# A nanobody against ribosomal silencing factor RsfS

The target was ribosomal silencing factor RsfS from Eubacteriales, a bacterial protein that keeps the two ribosomal subunits from joining. The site combined a largely hydrophobic stretch of β-sheet with a neighboring helical segment rich in aromatic residues.

Target sequence: MTSLELAKEAAKILDSKKGIDIQAIGVREVTTLADYFVIAAGGSGTQVKALADEVEFQFKQLGISPNHIEGHRSNTWILLDYGNVVVHVFLKETRDFYDLERLWQDGEQIDLSSVLE

Starting nanobody, 119 residues: EVQLVESGGGVVQPGGSLRLSCAASGSISSFPILYWYRQAAGIERELIATIRSDSSANYVDSVKGRFTISRDNSENTMYLQMNSLRAEDTGLYYCAAAKSGISLIPSYWGQGTLVTVSS

Modelled complex:
């Protein structure tokens, strides 16, 4: 499974659990740290946790484990690090504060229309 | 390893100003996000301002309009200009840096500089 396929799969999973404003950014051309960032929001800390848990669960079914997981203790942000694909799930207002899309604005915005509802 | 050293703390009257500096032992252009935190006595350390590699910044509501974060890549230094200081701004101020653009959690911290706002 390519890094792009994995990024799209993460987006599909996040959408299936009603993730908000799901985006993927190709960063291969701007950094060596990853190939793709996948970013979504939840409306509550409980939903943020549920979104991240579902990605981890579904990826485990594909034989894919994260290098590490980190986040804020209140579930305002959770990061799943799969190496070339990094998944960020934010509480909506926390996403607005960090504005991670601006940090990586030179990356390629990935078209997710084929995998999102 | 990167080391961060804050300076510029001191005692100031309400309404006064201070400028804090955070000097880095390496190039600050290698840090996608730099932070200022503060810690009042008996309270957990709180994030108050961020600055990104493109110099764009965000602030918590309690300091917005009064504090300005900035960076000077040629001097490997980040600054916090604090204006219209209030008693509740008293605390230990830390600069911090994320190791990479992946994690938002700071990997590097300074030792802190004390700011006291009192009449």
């Amino acid at each position: 499974m390519t890094s792009l396929e994995l990024a799209k799969e993460a987006a599909k999973i996040l959408d299936s659990k009603k993730g908000i404003d799901i985006q993927a950014i190709g960063v291969r051309e701007v950094t060596t740290l990853a190939d793709y960032f996948v970013i979504a929001a939840g409306g509550s800390g409980t939903q943020v946790k549920a979104l991240a848990d579902e990605v981890e669960f579904q990826f485990k079914q594909l034989g894919i484990s994260p290098n590490h997981i980190e986040g804020h203790r209140s579930n305002t942000w959770i990061l799943l690090d799969y190496g070339n694909v990094v998944v960020h799930v934010f509480l909506k207002e926390t996403r607005d504060f960090y504005d991670l899309e601006r940090l990586w604005q030179d990356g390629e915005q990935i078209d997710l229309s084929s995998v999102l509802e | 390893e990167v080391q961060l050293v804050e300076s510029g703390g001191g005692v100031v009257q309400p309404g006064g100003s201070l400028r804090l500096s955070c000097a880095a032992s390496g190039s600050i252009s290698s840090f996608p996000i730099l932070y200022w935190y503060r810690q009042a006595a008996g309270i957990e350390r709180e994030l108050i301002a961020t600055i990104r590699s493109d110099s764009s910044a965000n602030y918590v509501d309690s300091v917005k309009g009064r504090f300005t974060i900035s960076r000077d890549n040629s001097e490997n230094t980040m600054y916090l200009q604090m204006n219209s200081l209030r008693a509740e701004d008293t605390g230990l101020y830390y600069c911090a840096a994320a190791k990479s653009g992946i994690s938002l959690i700071p990997s590097y911290w300074g030792q802190g500089t004390l700011v006291t706002v009192s009449s």

All structures and binding outcomes described here were computed, and none was measured. Residues are numbered sequentially along each chain, not by an antibody scheme.

In the starting model, the binder's CDR3 lay against the sheet, from target L33 and F37 across to E70 and W77. CDR2 and nearby framework residues covered target F97, Y98 and R102 in the helical segment, while CDR1 rested on target L103.

## CDR3 against the sheet

In round 1, introducing L104V into the binder lowered its predicted affinity. The leucine had sat among target W77, F90 and Y98, and the variant could not be placed reliably. Valine is shorter and branches next to the backbone, so it probably could not reach as far into this aromatic cluster.

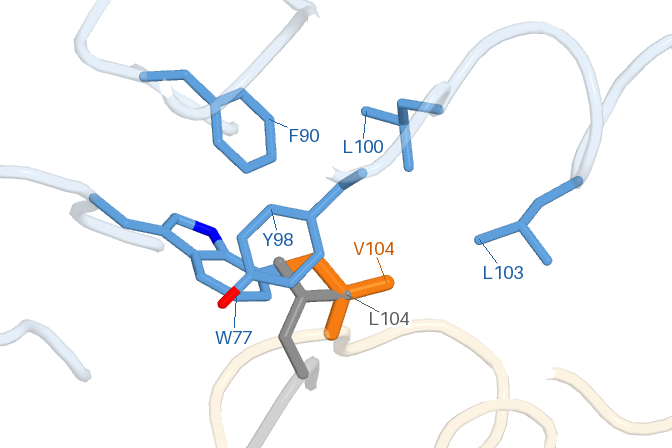
L104V with target W77, F90, Y98, L100 and L103, showing the old side chain in gray, the new one in orange and target residues in blue. Throughout, dashed lines are the polar contacts of just the one model drawn; the discussion ignores those that don't recur across predictions.

In round 2, I105E within the binding region disfavored binding in the model. The isoleucine had lain against target E70 and W77, whereas the variant gave no dependable structure. A glutamate here would sacrifice hydrophobic surface and bring a negative charge close to the target's own, either of which might explain the loss.

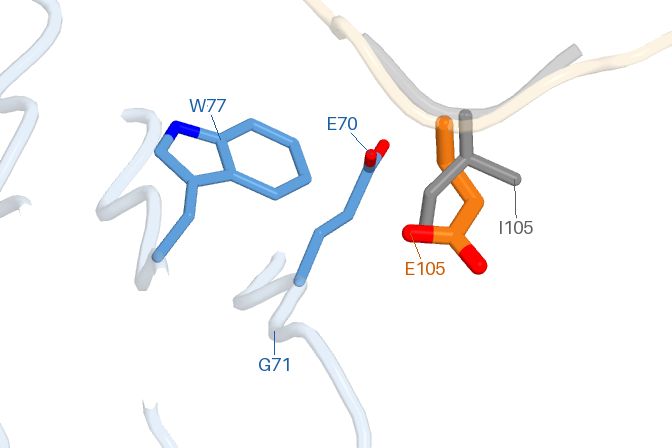
I105E beside target E70, G71 and W77.

The binder with S103V, in round 3, was predicted to underperform the starting design. The serine had formed a hydrogen bond with target E70, which a valine side chain cannot do. The variant's placement was uncertain, but the missing hydroxyl was a plausible cause.

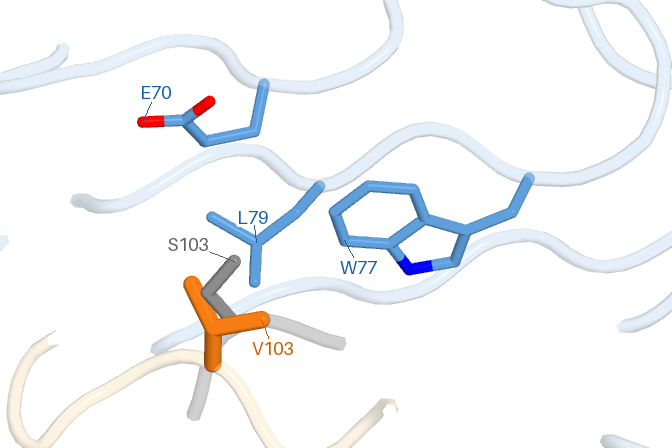
S103V near target E70, W77 and L79.

## CDR2, CDR3 and the helical segment

The D54S+G101M variant of round 4 showed reduced predicted binding. Binder D54 had made a salt bridge with target R102 and a hydrogen bond with Q105, while binder G101 had only grazed target L33, F37 and W104. No clear binding mode emerged, and the loss of charge could not be separated from the added bulk.

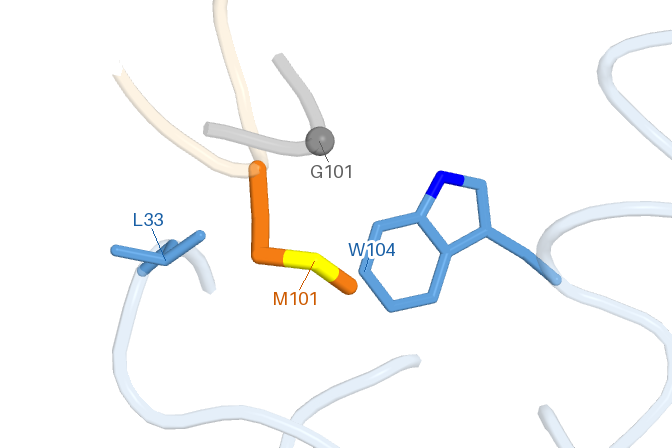
G101M laid onto the earlier design's pose, with target L33 and W104.

In round 5, G101A appeared to leave the modelled binder worse at binding the target. The glycine's contacts had been faint, yet with one added methyl group the complex was no longer well defined. This suggested either little room near target L33 and W104 or a loop conformation that depended on glycine.

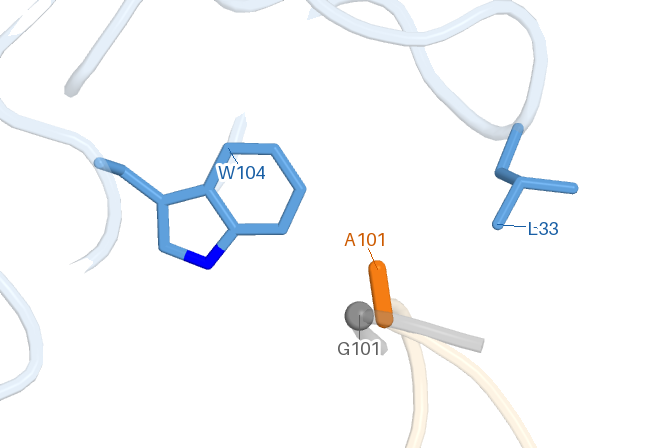
G101A next to target L33 and W104.

Introducing N58Y in round 6 lowered the computed affinity. The asparagine had rested on target F97. Tyrosine might in principle stack with that ring, but the variant found no convincing position, perhaps because the larger side chain crowded the contact. The starting sequence remained the best design so far.

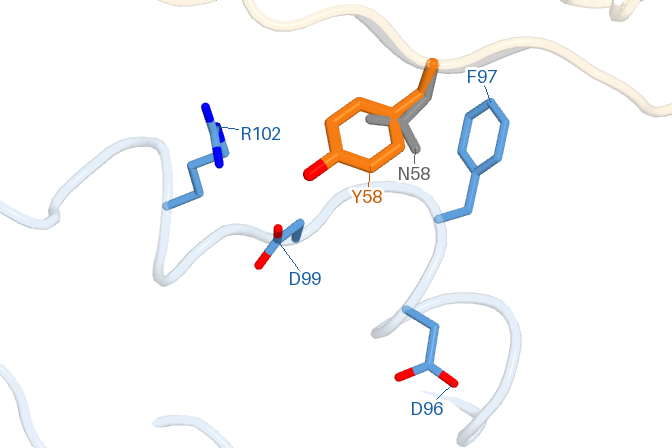
N58Y laid onto the earlier design's pose, with target D96, F97, D99 and R102.

In round 7, S53R within CDR2 was predicted to favor binding. The serine had brushed target L103, and the arginine brushed both L103 and W104. Its longer reach may have helped, although such light contacts did not really explain the gain. S53R was carried forward into the best design so far.

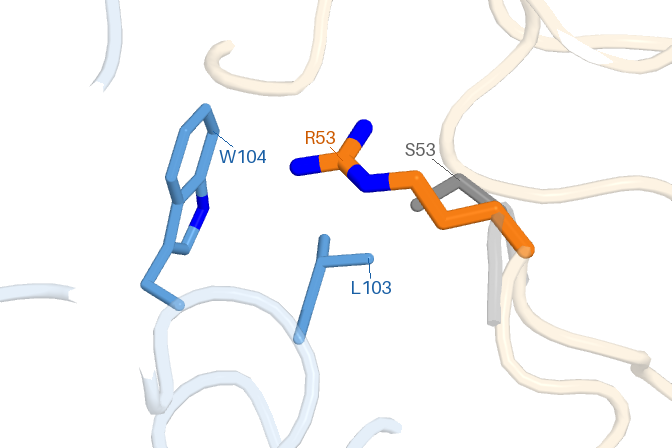
S53R alongside target L103 and W104.

The binder with D54G, in round 8, fell far below the best design so far in predicted binding. The substitution removed the aspartate that paired with target R102, and the variant's orientation was unresolved. That charge may have mattered especially because binder R52 also lay near the target arginine, where an acid could offset their repulsion. Glycine may also have loosened the loop.

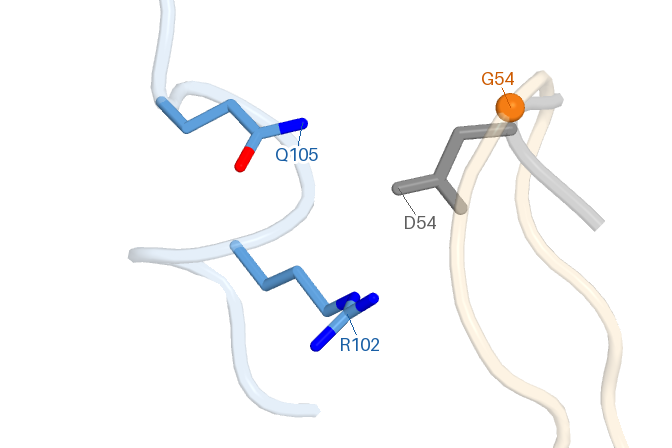
D54G laid onto the earlier design's pose, with target R102 and Q105.

## The aromatic cluster and its borders

The Y35F+L104N variant of round 9 showed greatly reduced binding in the calculation. Binder Y35 had leaned on target Y98, and binder L104 on W77, F90 and Y98. The new contacts could not be established. Placing a polar amide among those rings seemed the likelier problem, but the lost tyrosine hydroxyl was not tested alone.

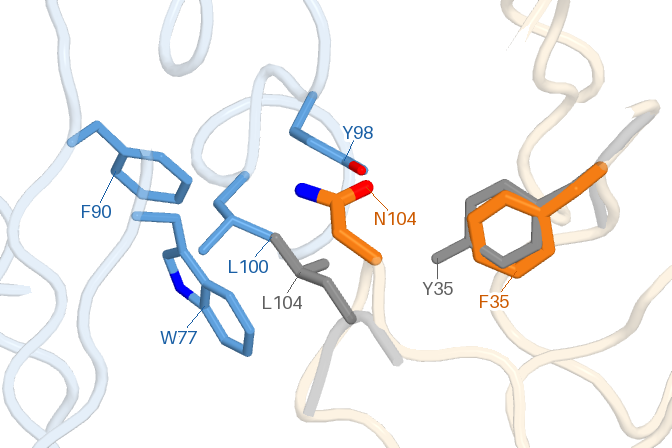
Y35F+L104N laid onto the earlier design's pose, with target W77, F90, Y98 and L100.

In the round 10 model, P32L+L104I appeared to leave the binder worse at binding. Binder P32 had packed against target L103, whereas the leucine only skimmed L103 and W104. Binder I104 kept target W77 and Y98 but exchanged F90 for L100. Either shift could have cost some fit, even though both new residues were hydrophobic.

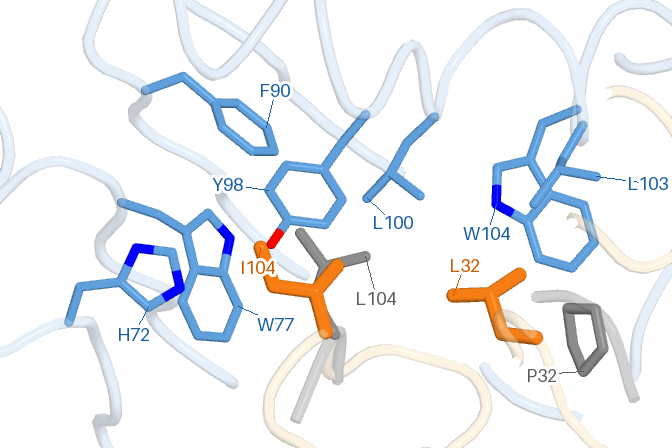
P32L+L104I with target H72, W77, F90, Y98, L100, L103 and W104.

In round 11, introducing I105E into the binder carrying S53R lowered its expected affinity. The glutamate stayed against target W77 but lost the isoleucine's contact with E70, consistent with repulsion between two acids. A new backbone hydrogen bond from binder I102 to target H88 evidently did not compensate. The outcome agreed with round 2.

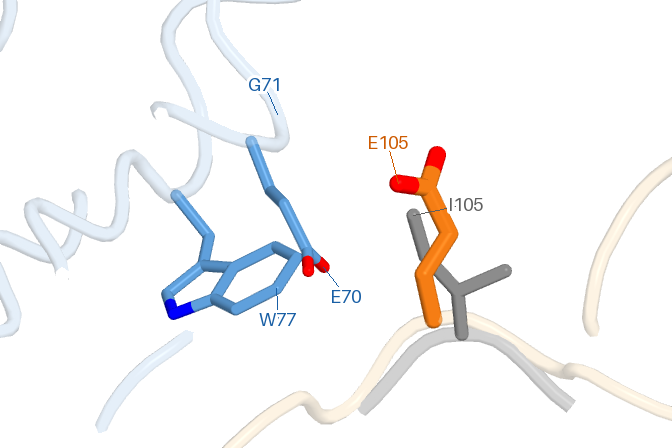
I105E with target E70, G71 and W77.

In round 12, R52K+L104P within the binding region strongly disfavored predicted binding. Binder R52 had hydrogen-bonded to the backbone of target F97 and Y98 while lying against R102 and L103. Lysine keeps the charge but lacks arginine's broad array of hydrogen-bond donors. Proline would constrain CDR3 and offer less to the aromatic cluster than leucine had. The variant had no trustworthy structure, and neither substitution could be blamed alone.

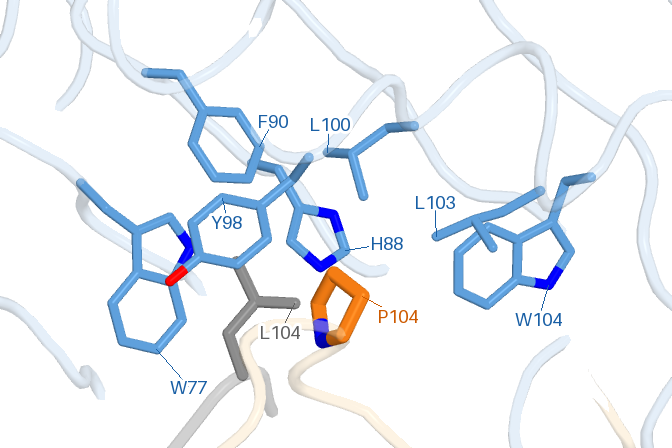
L104P among target W77, H88, F90, Y98, L100, L103 and W104.

The binder with G101L, in round 13, was predicted to underperform the best design so far by a wide margin. In that design, the glycine made a backbone hydrogen bond with target W104. The leucine variant did not settle on the target. As with alanine, a side chain probably interfered with the loop's shape or close approach.

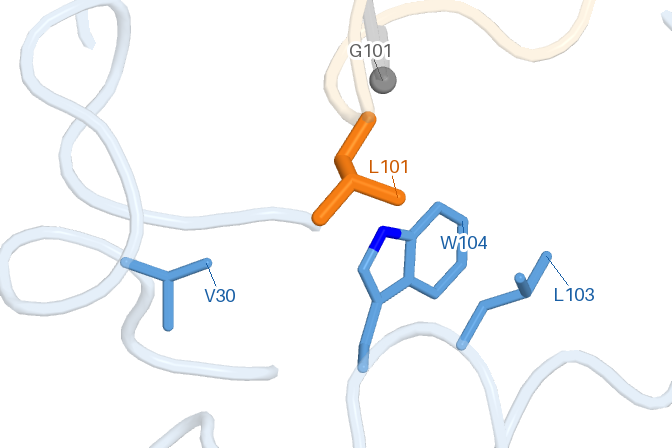
G101L near target V30, L103 and W104.

The L104P+I105E variant of round 14 showed sharply reduced computed binding. The original pair had together covered target E70, W77, F90 and Y98, and their replacements could not be located with confidence. Removing both aliphatic side chains presumably stripped much of the hydrophobic contact from CDR3, though the share due to each was unknown.

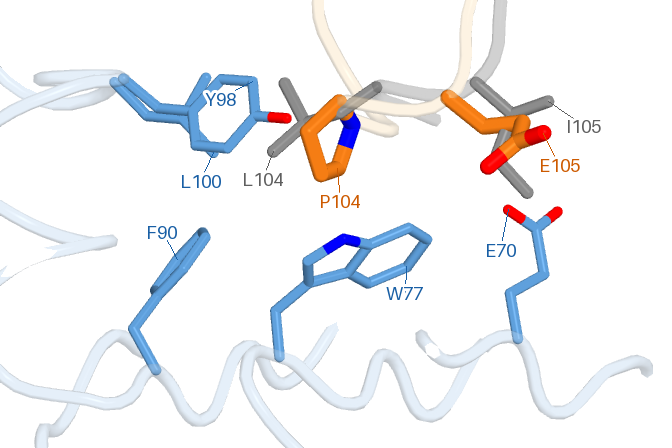
L104P+I105E with target E70, W77, F90, Y98 and L100.

In round 15, R52N+G101D appeared to leave the binder far worse at binding in the model. Asparagine was probably too short to reproduce the arginine's bonds to the backbone of target F97 and Y98. Aspartate added bulk and charge where the glycine had bonded to target W104. The resulting complex was too uncertain to distinguish these explanations.

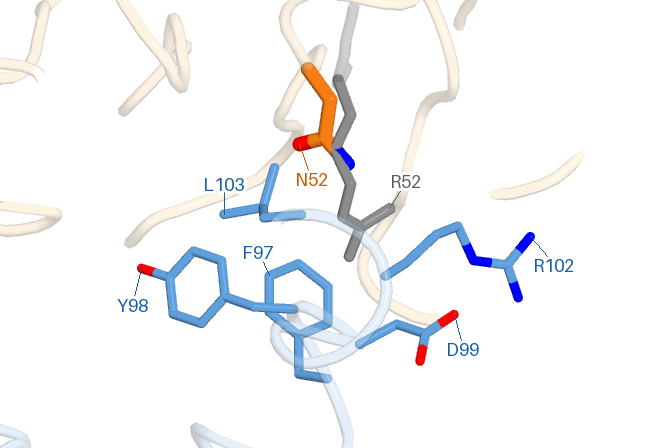
R52N beside target F97, Y98, D99, R102 and L103.

Introducing I105W in round 16 lowered the predicted affinity substantially. Isoleucine had fitted against target E70 and W77, but no reliable arrangement was found for tryptophan. Taken with the glutamate results, this suggested that the position needed moderate size as well as nonpolar character.

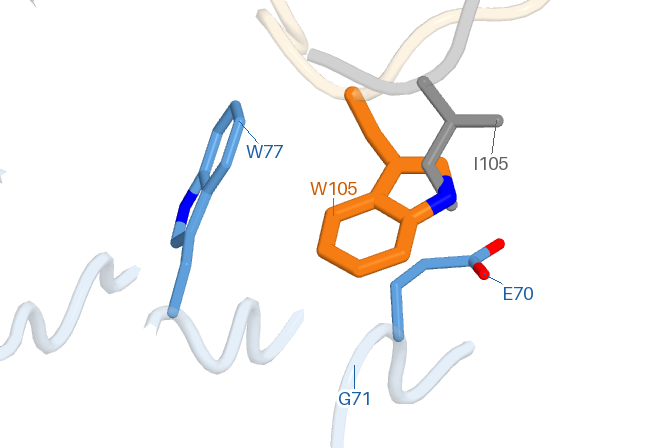
I105W next to target E70, G71 and W77.

## Around target F97 and F37

In round 17, N58S within CDR2 favored binding in the prediction. Like the asparagine, the serine packed against target F97, and it also formed a hydrogen bond to that residue's backbone. The shorter side chain probably put its polar group at a more suitable distance. N58S joined S53R in the best design so far.

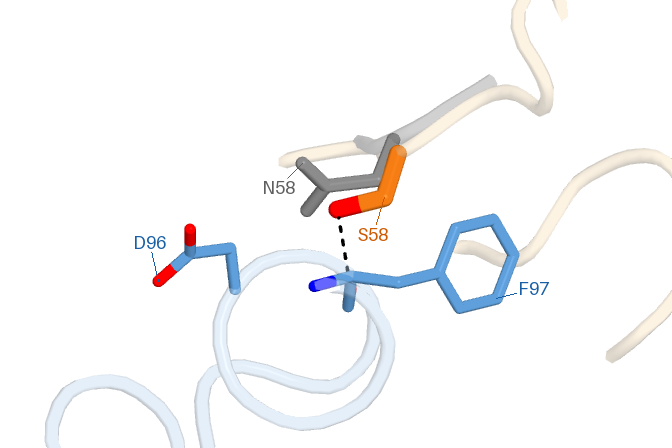
N58S with target D96 and F97.

The binder with F31L+I102V, in round 18, was predicted to outbind the best design so far. Binder position 31 had no consistent target contact before or after, and binder V102 met the same target L33, F37 and V86 as the isoleucine had. The contacts therefore left the gain unexplained, and neither substitution could be credited individually. Both were kept.

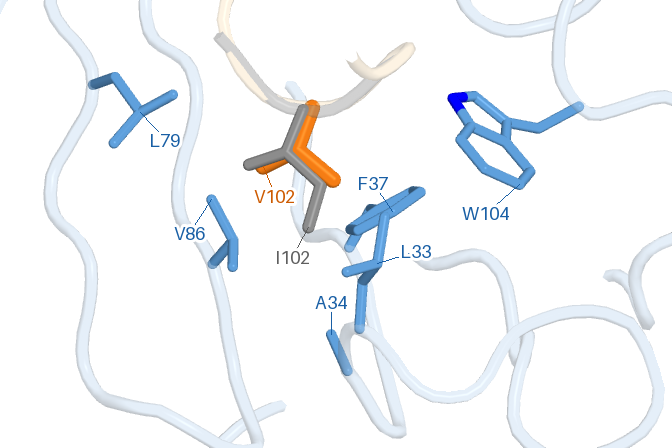
I102V among target L33, A34, F37, L79, V86 and W104.

The S58M variant of round 19 showed much weaker predicted binding. Methionine could not donate the serine's hydrogen bond to the backbone of target F97, and the variant lacked a well-supported position. Together with the tyrosine result, this pointed to a tight spot suited to a small polar residue. The serine was retained.

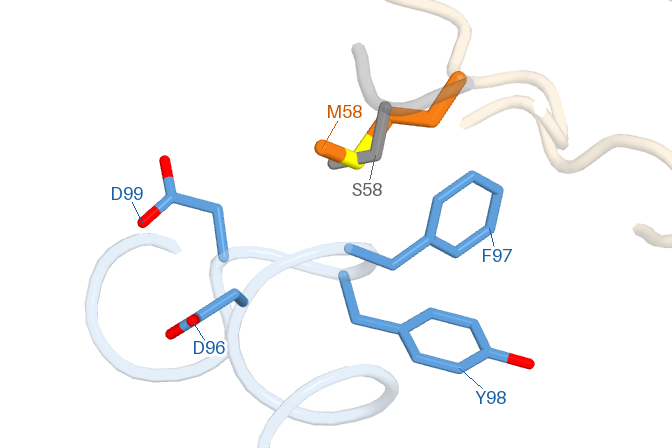
S58M near target D96, F97, Y98 and D99.

## The interface as a whole

The best design overall came from round 18 and carried F31L+S53R+N58S+I102V. Its predicted binding was far better than that of the start, and its interface was modelled with confidence. In this complex, binder R53 packed against target L103 and hydrogen-bonded to its backbone, a firmer contact than it had shown in round 7.

Final sequence: EVQLVESGGGVVQPGGSLRLSCAASGSISSLPILYWYRQAAGIERELIATIRRDSSASYVDSVKGRFTISRDNSENTMYLQMNSLRAEDTGLYYCAAAKSGVSLIPSYWGQGTLVTVSS

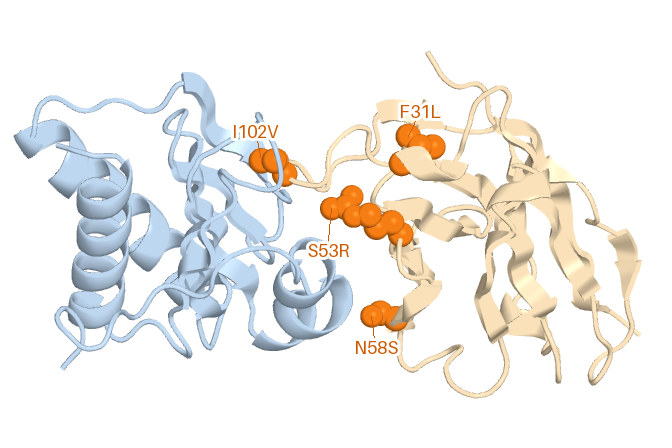
The whole final complex, with the target in pale blue, the binder in pale orange and the side chains that differ from the start as orange spheres.

In the binder's CDR3, the predictions favored aliphatic side chains of well-matched size: leucine at 104 for target W77, F90 and Y98, and isoleucine at 105 beside target W77. Valine or isoleucine at binder 102 covered target L33, F37 and V86. Around these, the models preferred serine at binder 103 to bond with target E70, and glycine at binder 101, whose backbone bonded to target W104.

Along the helical segment, the predictions favored a polar CDR2. Binder R52, R53 and S58 bonded to the target backbone, while binder D54 and S56 engaged target R102. Binder Y35, L47 and T50 added packing against target F97 and Y98. Single substitutions supported the choices at 53, 54 and 58, whereas the others rested on modelled contacts or paired changes.

The predictions argued against adding a side chain at binder 101, shortening the leucine at 104, placing an acid or a large ring at 105, and adding bulk at 58. They also favored keeping the charge at 54 and the hydroxyl at 103. Despite the site's many aromatic residues, larger hydrophobic side chains at 58, 101 and 105 all lowered predicted binding, which suggested that close fit and well-placed hydrogen bonds counted for more than extra nonpolar surface.